The most distinctive feature of this target site was an aspartate at the edge of a strand, an exposed negative charge beside a patch of small and greasy helix residues. The target was a nuclear transport factor 2 family protein from a Gemmatimonadota bacterium, and the binder was a nanobody. Structures and binding effects alike were computed estimates, and only experiments could confirm them.

Target sequence: MSGPLSKGQVMPNITVKPDCKNAPKKALLRDFISAFTHADIEGVLSPMSDDIVWNLVGDSVIEGKDNVRALLEAMKGAGTSDLVIESIITHGREASVNGVIRSNSGQAHAFCDVVQFTSAASMKIKTMTSYSIALDDE

Starting nanobody: QVQLVESGGALVQPGGSLRLSCAASGFPIFLLNARWYRQAPGKEREWVAGMRNIDGSASYEDSVKGRFTISRDDARNTVYLQMNSLKPEDTAVYYCNVGRILSYWGQGTQVTVSS

Modelled complex:
């Protein structure tokens, strides 16, 4: 993994099981999910539409890029040790990505993000619906 | 750094009122769903009230409906729990909570309802 590092950050181990060759939306989603794991806030925001709606199911609904930025800034201290992207499925303007994230504390979550782009031709994310399930007691 | 600090807990007589405050720092309070929990000695922590971030809608545990009101002041970055018609069974430590995936908790404020 060869992205720029912020001072004091350690890059997580990242495993990407699906093949993203010749699939621009899959490659975008791979990089998008990876950006979350190493606090690349601009990498998370750049594929989002200005009017993004992010539904953290069971948690909160975040509207707009400015609010997403504020949430990402608040989350900055959480560290990720491992990311496994299991599957990326795309069709038209819709997509999903699932996998497992493990924090530096050892807590693992299975996740699934369902994404809708602004159109079938667009690489901008209009909505994201995120499911997260803790895999152990901690 | 996200921090939540509760205040307003006190000793009151039955029938009295209190307002609890949960002051947030490190993020705008309207970004995340907010909740109040309470824990009485020897009992499990129980949910009391919640407010959805997106539309401010409130929900309540049955035993407090009509007596407790959750509210939010975005300018003060604070969530409140107005508690009216207090009963001895409301005696507990009250906790403020925001978020679920990265869940943030305050340290709690003691409410005691006693004759």
């Amino acid at each position: 993994m060869s992205g720029p590092l912020s001072k004091g950050q350690v890059m997580p181990n990242i495993t990407v099981k699906p093949d993203c060759k010749n699939a621009p939306k899959k490659a975008l989603l791979r990089d998008f999910i990876s950006a979350f794991t190493h606090a690349d806030i601009e990498g998370v925001l750049s594929p989002m539409s200005d009017d993004i709606v992010w539904n953290l199911v069971g948690d909160s609904v975040i509207e707009g890029k400015d609010n997403v930025r504020a949430l990402l800034e608040a989350m900055k201290g959480a560290g990720t040790s491992d990311l496994v992207i299991e599957s990326i499925i795309t069709h038209g303007r819709e997509a999903s990505v699932n996998g497992v994230i493990r924090s530096n504390s050892g807590q693992a979550h299975a996740f699934c993000d369902v994404v809708q782009f602004t159109s079938a031709a667009s690489m901008k994310i209009k909505t994201m619906t995120s499911y997260s399930i803790a895999l152990d007691d901690e | 750094q996200v921090q939540l600090v509760e205040s307003g807990g006190a000793l009151v007589q039955p029938g009295g009122s209190l307002r609890l405050s949960c002051a947030a720092s490190g993020f705008p309070i309207f970004l995340l769903n907010a909740r109040w929990y309470r824990q009485a000695p020897g009992k499990e922590r129980e949910w009391v009230a919640g407010m959805r971030n997106i539309d401010g809608s409130a929900s309540y545990e049955d035993s407090v409906k009509g007596r407790f009101t959750i509210s939010r002041d975005d300018a003060r970055n604070t969530v409140y729990l107005q508690m009216n018609s207090l009963k001895p069974e409301d005696t507990a430590v009250y906790y403020c909570n925001v978020g679920r995936i990265l869940s943030y908790w305050g340290q709690g404020t003691q409410v005691t309802v006693s004759s």

Numbering ran sequentially along each chain. The aspartate was target D59, flanked by G58 and S60, with V61, I62 and E63 further along the strand. The helix patch comprised target N67, A70, L71, A74 and M75. In the starting design, CDR1 lay across both areas, CDR2 reached target S60, V61 and E63, and CDR3 ran beside target D59. Each mutant below was compared with the parent sequence, meaning the best design so far.

## Mutant 1: N53Y/R100Y

This mutant, with one substitution in CDR2 and one in CDR3, was a far poorer predicted binder than the starting design, which remained the parent sequence. Before the change, the side chain of binder N53 hydrogen-bonded to the backbone of target V61 and touched target S60. Binder R100 lay against target D59 and hydrogen-bonded to it through its own backbone. With both tyrosines in place, the model no longer settled on a reliable placement at either position, so no new contacts could be trusted. Loss of the positive charge near target D59 may have contributed, but the two substitutions were not separated.

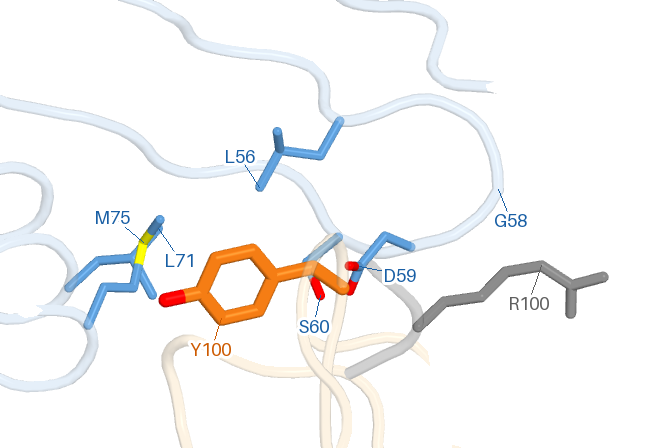
Close-up of R100Y laid onto the earlier design's pose, with the old side chain in gray, the new one in orange and target residues L56, G58, D59, S60, L71 and M75 in blue. Each close-up shows one of several predicted models, with close polar atoms joined by dashes; the discussion ignores those that don't recur across predictions.

## Mutant 2: R100K/S103G

Here the modelled interface improved, and both CDR3 substitutions were carried forward into a new parent sequence. Binder K100 kept the backbone hydrogen bond to target D59, although the side-chain packing seen with arginine was gone. Position 103 had no steady target contact as either serine or glycine. Elsewhere, binder L32 gained contacts with target S60 and L71, and the side chain of binder R35 gained a hydrogen bond to the backbone of target D59, while binder N53 lost its packing on target S60. Lysine preserved a positive charge beside the acidic residue, which may be why the exchange was tolerated; the gain itself could not be assigned to either substitution.

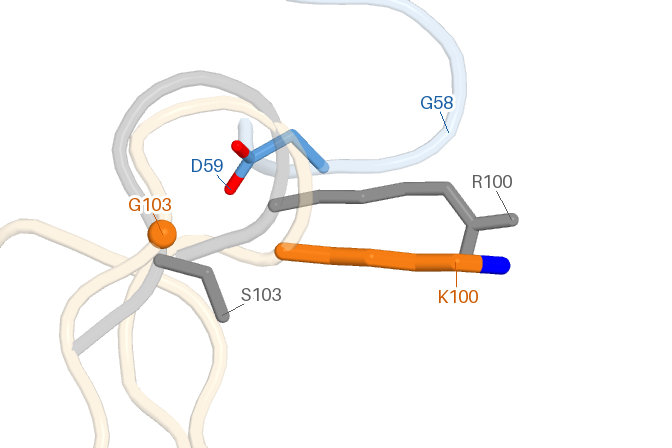
Close-up of R100K and S103G near target residues G58 and D59.

## Mutant 3: L31M/N33F

These two CDR1 substitutions were expected to hurt binding badly, and the parent sequence was kept. Binder L31 had covered target N67, A70 and L71; methionine held on to N67 alone. Binder N33 had used its side chain to hydrogen-bond to the backbone of target D59, and it also packed on target S60. Phenylalanine lost both interactions, though it still lay against target D59 and kept the backbone hydrogen bond to target S60. Binder R35 also lost its hydrogen bond to the backbone of target D59, while binder N53 regained packing on target S60. A large aromatic ring may simply have been too bulky for the place of asparagine, but the share owed to L31M remained unknown.

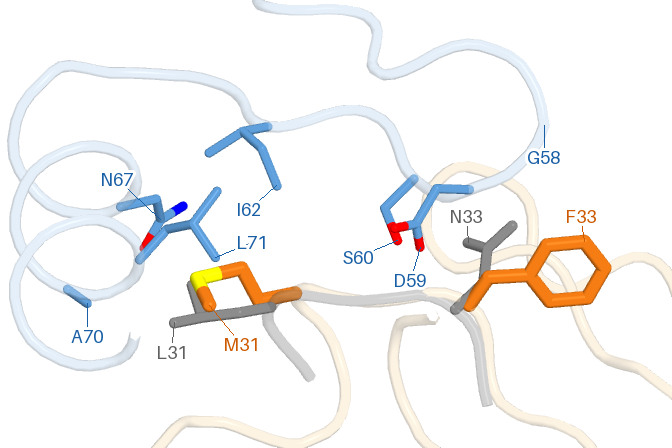
Close-up of L31M and N33F with target residues G58, D59, S60, I62, N67, A70 and L71.

## Mutant 4: F27L/N33L

This pair, again in CDR1, left predicted binding about where it was, and the parent sequence did not change. Binder F27 had touched target A74, and leucine there reached both target L71 and A74. At position 33, leucine gave up the side-chain hydrogen bond to target D59 and the packing on target S60, but kept contact with D59 and the backbone hydrogen bond to S60. Binder R35 lost its hydrogen bonds to the backbones of target G58 and D59, and binder L32 lost target S60. In return, binder P28 met target A70, N53 met S60 and K100 packed on D59. The new contacts may have offset the lost polar ones.

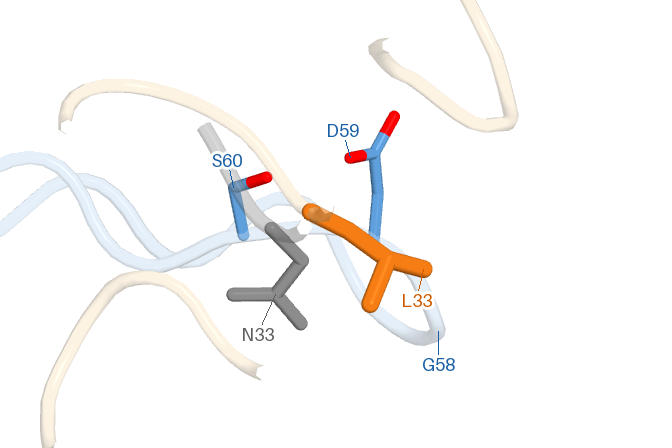
Close-up of N33L with target residues G58, D59 and S60.

## Mutant 5: L32N/R35K/Y104V

With two substitutions in CDR1 and one in CDR3, this mutant was a poorer predicted binder, so none was carried forward. Binder L32 had bridged target S60 and L71. Asparagine formed a hydrogen bond to target S60 but lost the leucine. Lysine at position 35 came only loosely near target G58, without the hydrogen bonds that arginine made to the backbones of G58 and D59. Tyrosine 104 had hydrogen-bonded to the backbone of target A74, whereas valine made no steady contact. Binder N33 exchanged its backbone hydrogen bond to target S60 for one to D59 and lost its packing on S60; binder N53 and I101 gained packing on target S60 and M75. A polar asparagine was probably a weak partner for target L71, though three changes were mixed here.

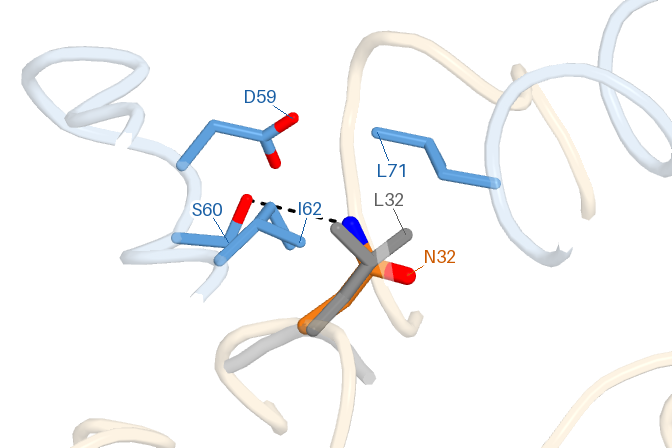
Close-up of L32N with target residues D59, S60, I62 and L71.

## Mutant 6: L31V/N53G/I54V

The modelled interaction became stronger with these substitutions in CDR1 and CDR2, and all three entered the parent sequence. This happened even though valine 31 kept only target N67, losing A70 and L71, and glycine 53 could no longer hydrogen-bond to the backbone of target V61. Valine 54 retained the contacts of isoleucine with target V61 and E63. Around them, binder F27 spread onto target A70 and L71, and binder P28 gained A70, while framework residue V2 let go of target A74. The wider hydrophobic contact of F27 with the helix may have compensated for what was trimmed away, but no single substitution could be credited.

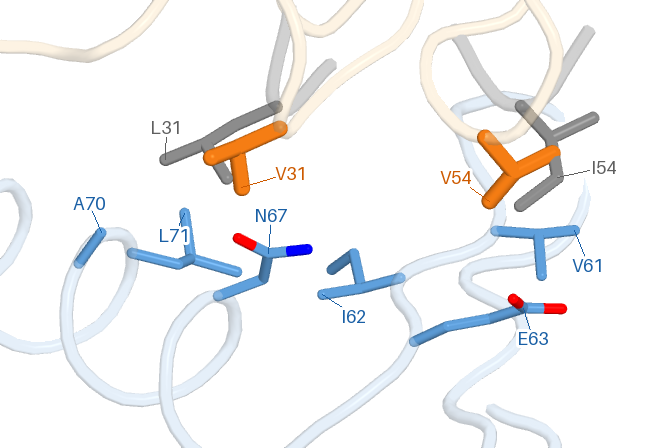
Close-up of L31V and I54V with target residues V61, I62, E63, N67, A70 and L71.

## Mutant 7: L32F/I101T/L102F

This combination of one CDR1 and two CDR3 substitutions made the modelled interface deteriorate severely, and the parent sequence stood. Binder L32 had packed on target S60, I62 and L71. Binder I101 had hydrogen-bonded to target D59 through its backbone and lain against it, and binder L102 had made a similar backbone hydrogen bond while touching target L71. None of the three replacements was placed reliably in the model. Added bulk from two phenylalanines may have disturbed a closely fitted region, but the result did not show which substitution was responsible.

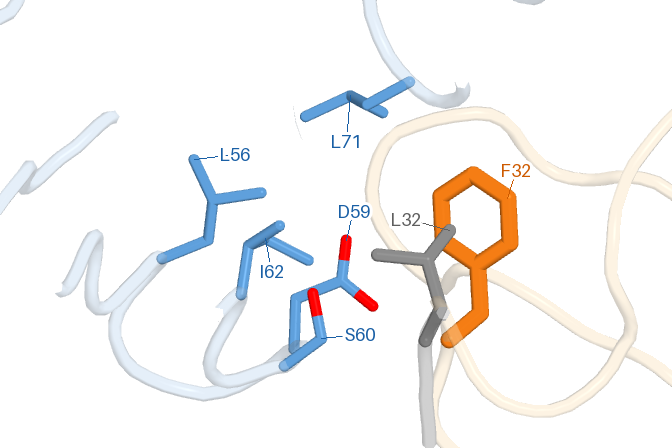
Close-up of L32F with target residues L56, D59, S60, I62 and L71.

## Mutant 8: V31L/V54F/I101H

Substituted once in each CDR, this mutant was far inferior in the predictions, and the parent sequence was retained. Leucine 31 recovered packing on target A70 and L71 beside N67, and added a backbone hydrogen bond to target S60. Phenylalanine 54 touched the same target residues as valine, V61 and E63. Histidine 101, however, lost both the backbone hydrogen bond to target D59 and the packing there, resting on target S132 instead. Binder F27 lost target A70 and L71, and binder L32 lost I62, though N33 gained a backbone hydrogen bond to D59. The recovered contacts at position 31 were evidently not enough to offset the rest of the rearrangement.

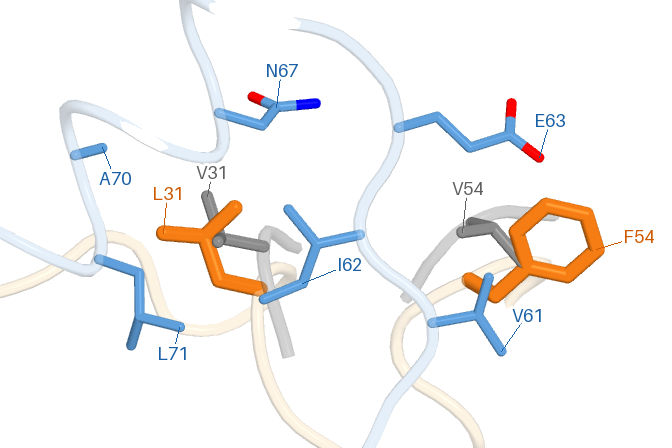
Close-up of V31L and V54F with target residues V61, I62, E63, N67, A70 and L71.

## Mutant 9: V31L/N33S

These CDR1 substitutions were expected to hurt binding greatly, and neither was kept. Leucine 31 again touched more of the target, adding I62, A70 and L71 to N67 and a backbone hydrogen bond to S60. Serine 33 formed hydrogen bonds to target D59 through both its backbone and its side chain, but gave up the backbone hydrogen bond and packing at target S60. Binder F27 lost target A70 and L71, and L32 lost S60, while V2 regained A74 and K100 gained G58. The contact lists did not explain so large a drop, since several interactions had been added.

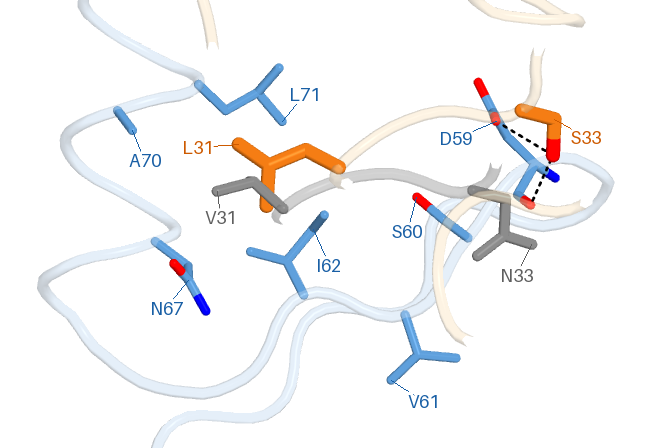
Close-up of V31L and N33S with target residues D59, S60, V61, I62, N67, A70 and L71.

## Mutant 10: A34S/Y104W

This mutant, changed in CDR1 and CDR3, was a better predicted binder, and it became the parent sequence. Position 34 had no steady target contact before or after. Tyrosine 104 had only skirted target A74 and M75, whereas tryptophan packed firmly on A74. Binder L102 lost its contact with target L71. The larger aromatic surface of tryptophan plausibly suited the small, nonpolar alanine, although A34S came along with it.

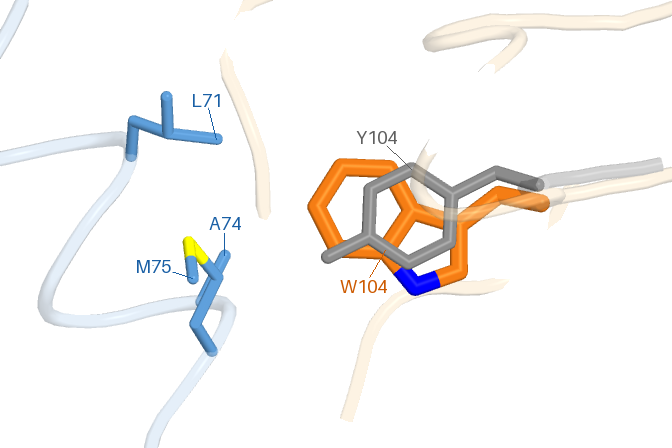
Close-up of Y104W with target residues L71, A74 and M75.

## Mutant 11: G99D/K100R

Two neighboring CDR3 substitutions weakened the modelled interaction, leaving the parent sequence in place. Glycine 99 had sat near target D59 with little contact; aspartate put a second negative charge close to it. Arginine 100 kept the backbone hydrogen bond to target D59 and added a side-chain hydrogen bond to the backbone of G58, but lost lysine's packing on D59. Binder I101 lost both its backbone hydrogen bond to D59 and its packing there. Repulsion between the two aspartates was a likely contributor, not an isolated cause.

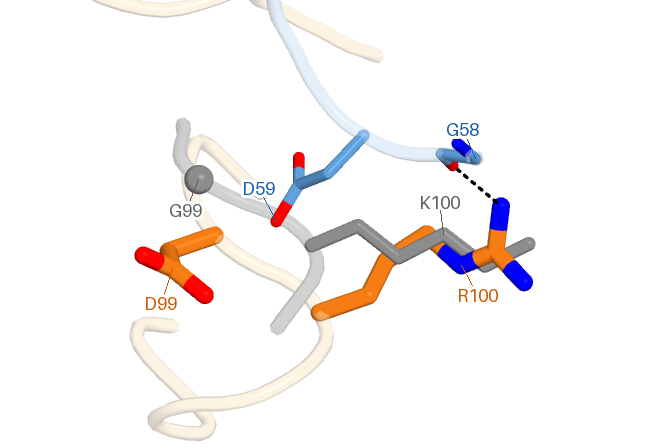
Close-up of K100R and G99D with target residues G58 and D59.

## Mutant 12: F30H/R35K

Predicted binding was essentially unchanged by this CDR1 pair, and the parent sequence was kept. Position 30 stayed at the margin of target N67 with either side chain. At position 35, arginine had formed a salt bridge with target D59 and hydrogen bonds to the backbones of G58 and D59; lysine made no steady contact at all. The contacts gave no clear reason why such a loss cost so little.

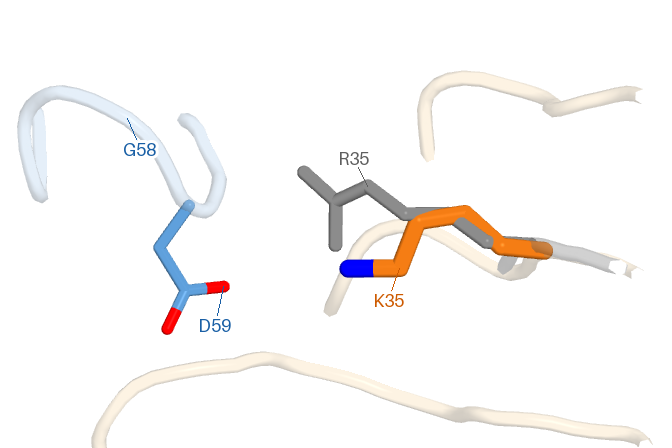
Close-up of R35K with target residues G58 and D59.

## Mutant 13: F27T/P28L/L102W

Combining two CDR1 substitutions with one in CDR3 gave a poorer predicted binder, and the parent sequence stood. Phenylalanine 27 had covered target A70, L71 and A74, while threonine only came near A70. Leucine 28 moved from target A70 to A74. Tryptophan 102 added target W54 and L71 to the existing contact with M75, and binder V31 and I101 gained target I62 and S132. Small, partly polar threonine probably offered the helix too little hydrophobic surface, though the three effects could not be untangled.

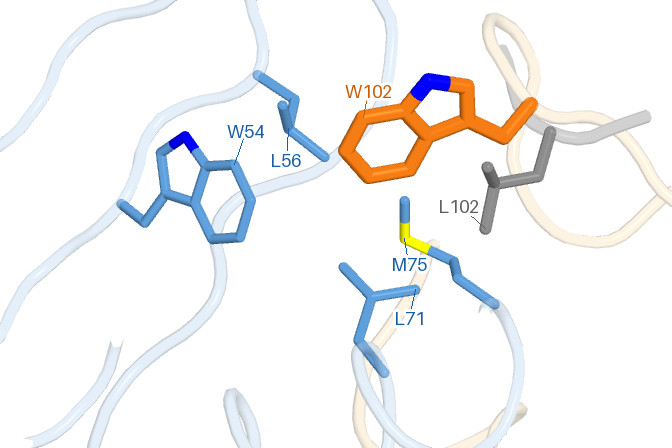
Close-up of L102W with target residues W54, L56, L71 and M75.

## Mutant 14: P28I/L102F

This mutant, with substitutions in CDR1 and CDR3, was also a poorer predicted binder than the parent sequence, which was retained. Proline 28 had rested on target A70, and isoleucine lost that contact. Phenylalanine 102 kept target M75 and added L56 and L71. More aromatic contact at position 102 therefore did not ensure a better prediction, and the contacts did not settle which substitution did the harm.

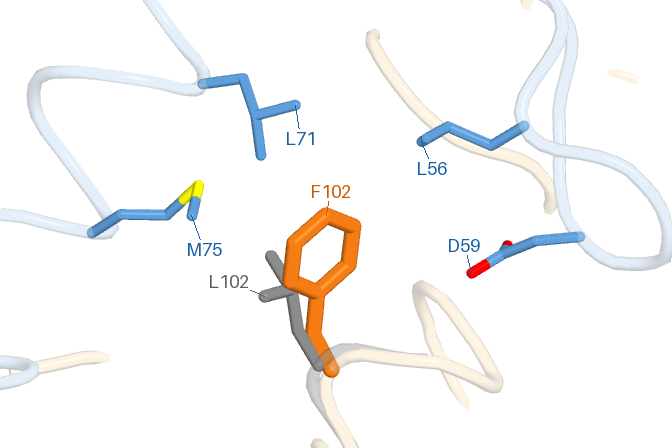
Close-up of L102F with target residues L56, D59, L71 and M75.

## Mutant 15: F27K/P28R

Placing two positive charges in CDR1 made the modelled interface deteriorate, and neither substitution was carried forward. Lysine 27 lost the packing of phenylalanine on target A70, L71 and A74, merely approaching E73 and A74. Arginine 28 kept target A70 and gained a hydrogen bond to N67, while binder R35 lost its packing on D59. Charged side chains were probably a poor replacement for hydrophobic cover on this part of the helix.

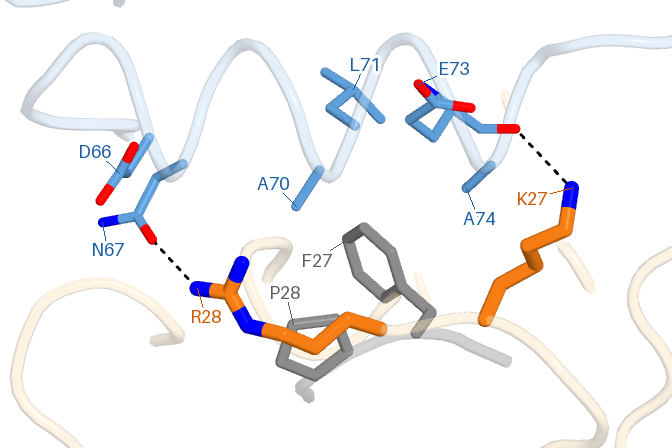
Close-up of F27K and P28R with target residues D66, N67, A70, L71, E73 and A74.

## Final design

The best design overall was mutant 10, which carried L31V/A34S/N53G/I54V/R100K/S103G/Y104W relative to the start and was a far better predicted binder.

Final sequence: QVQLVESGGALVQPGGSLRLSCAASGFPIFVLNSRWYRQAPGKEREWVAGMRGVDGSASYEDSVKGRFTISRDDARNTVYLQMNSLKPEDTAVYYCNVGKILGWWGQGTQVTVSS

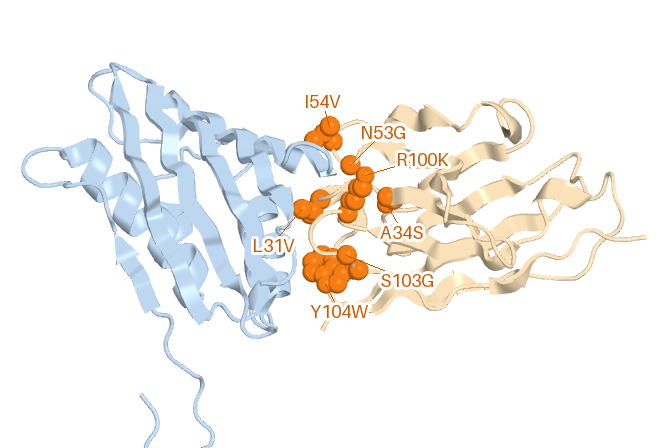
The whole final complex, with the target in pale blue, the binder in pale orange and the side chains that differ from the start as orange spheres.

## What this target wants from a binder

The predictions favored a hydrophobic CDR1 surface against the target helix: phenylalanine at 27 on A70, L71 and A74, proline at 28 on A70, and leucine at 32 between the helix and strand. Leucine at 27 was tolerated alongside N33L, but threonine and lysine appeared only in poorer combinations. At 31, compact valine belonged to the better designs, while returning to leucine accompanied large losses despite extra contacts.

Beside target D59, lysine at 100 was favored, and added negative charge was best avoided. Arginine at 35 made the richest contacts with D59, yet lysine was nearly neutral in one pair, so its importance remained uncertain. Asparagine at 33 suited the strand; leucine was tolerated, whereas phenylalanine and serine fell in much poorer mutants. In CDR2, small glycine at 53 and valine at 54 were favored as part of a group.

In CDR3, isoleucine at 101 and leucine at 102 were the safest choices, since every replacement tried came in a poorer mutant. Tryptophan at 104 was favored against target A74. Above all, extra contacts alone were not a reliable guide to a better predicted binder.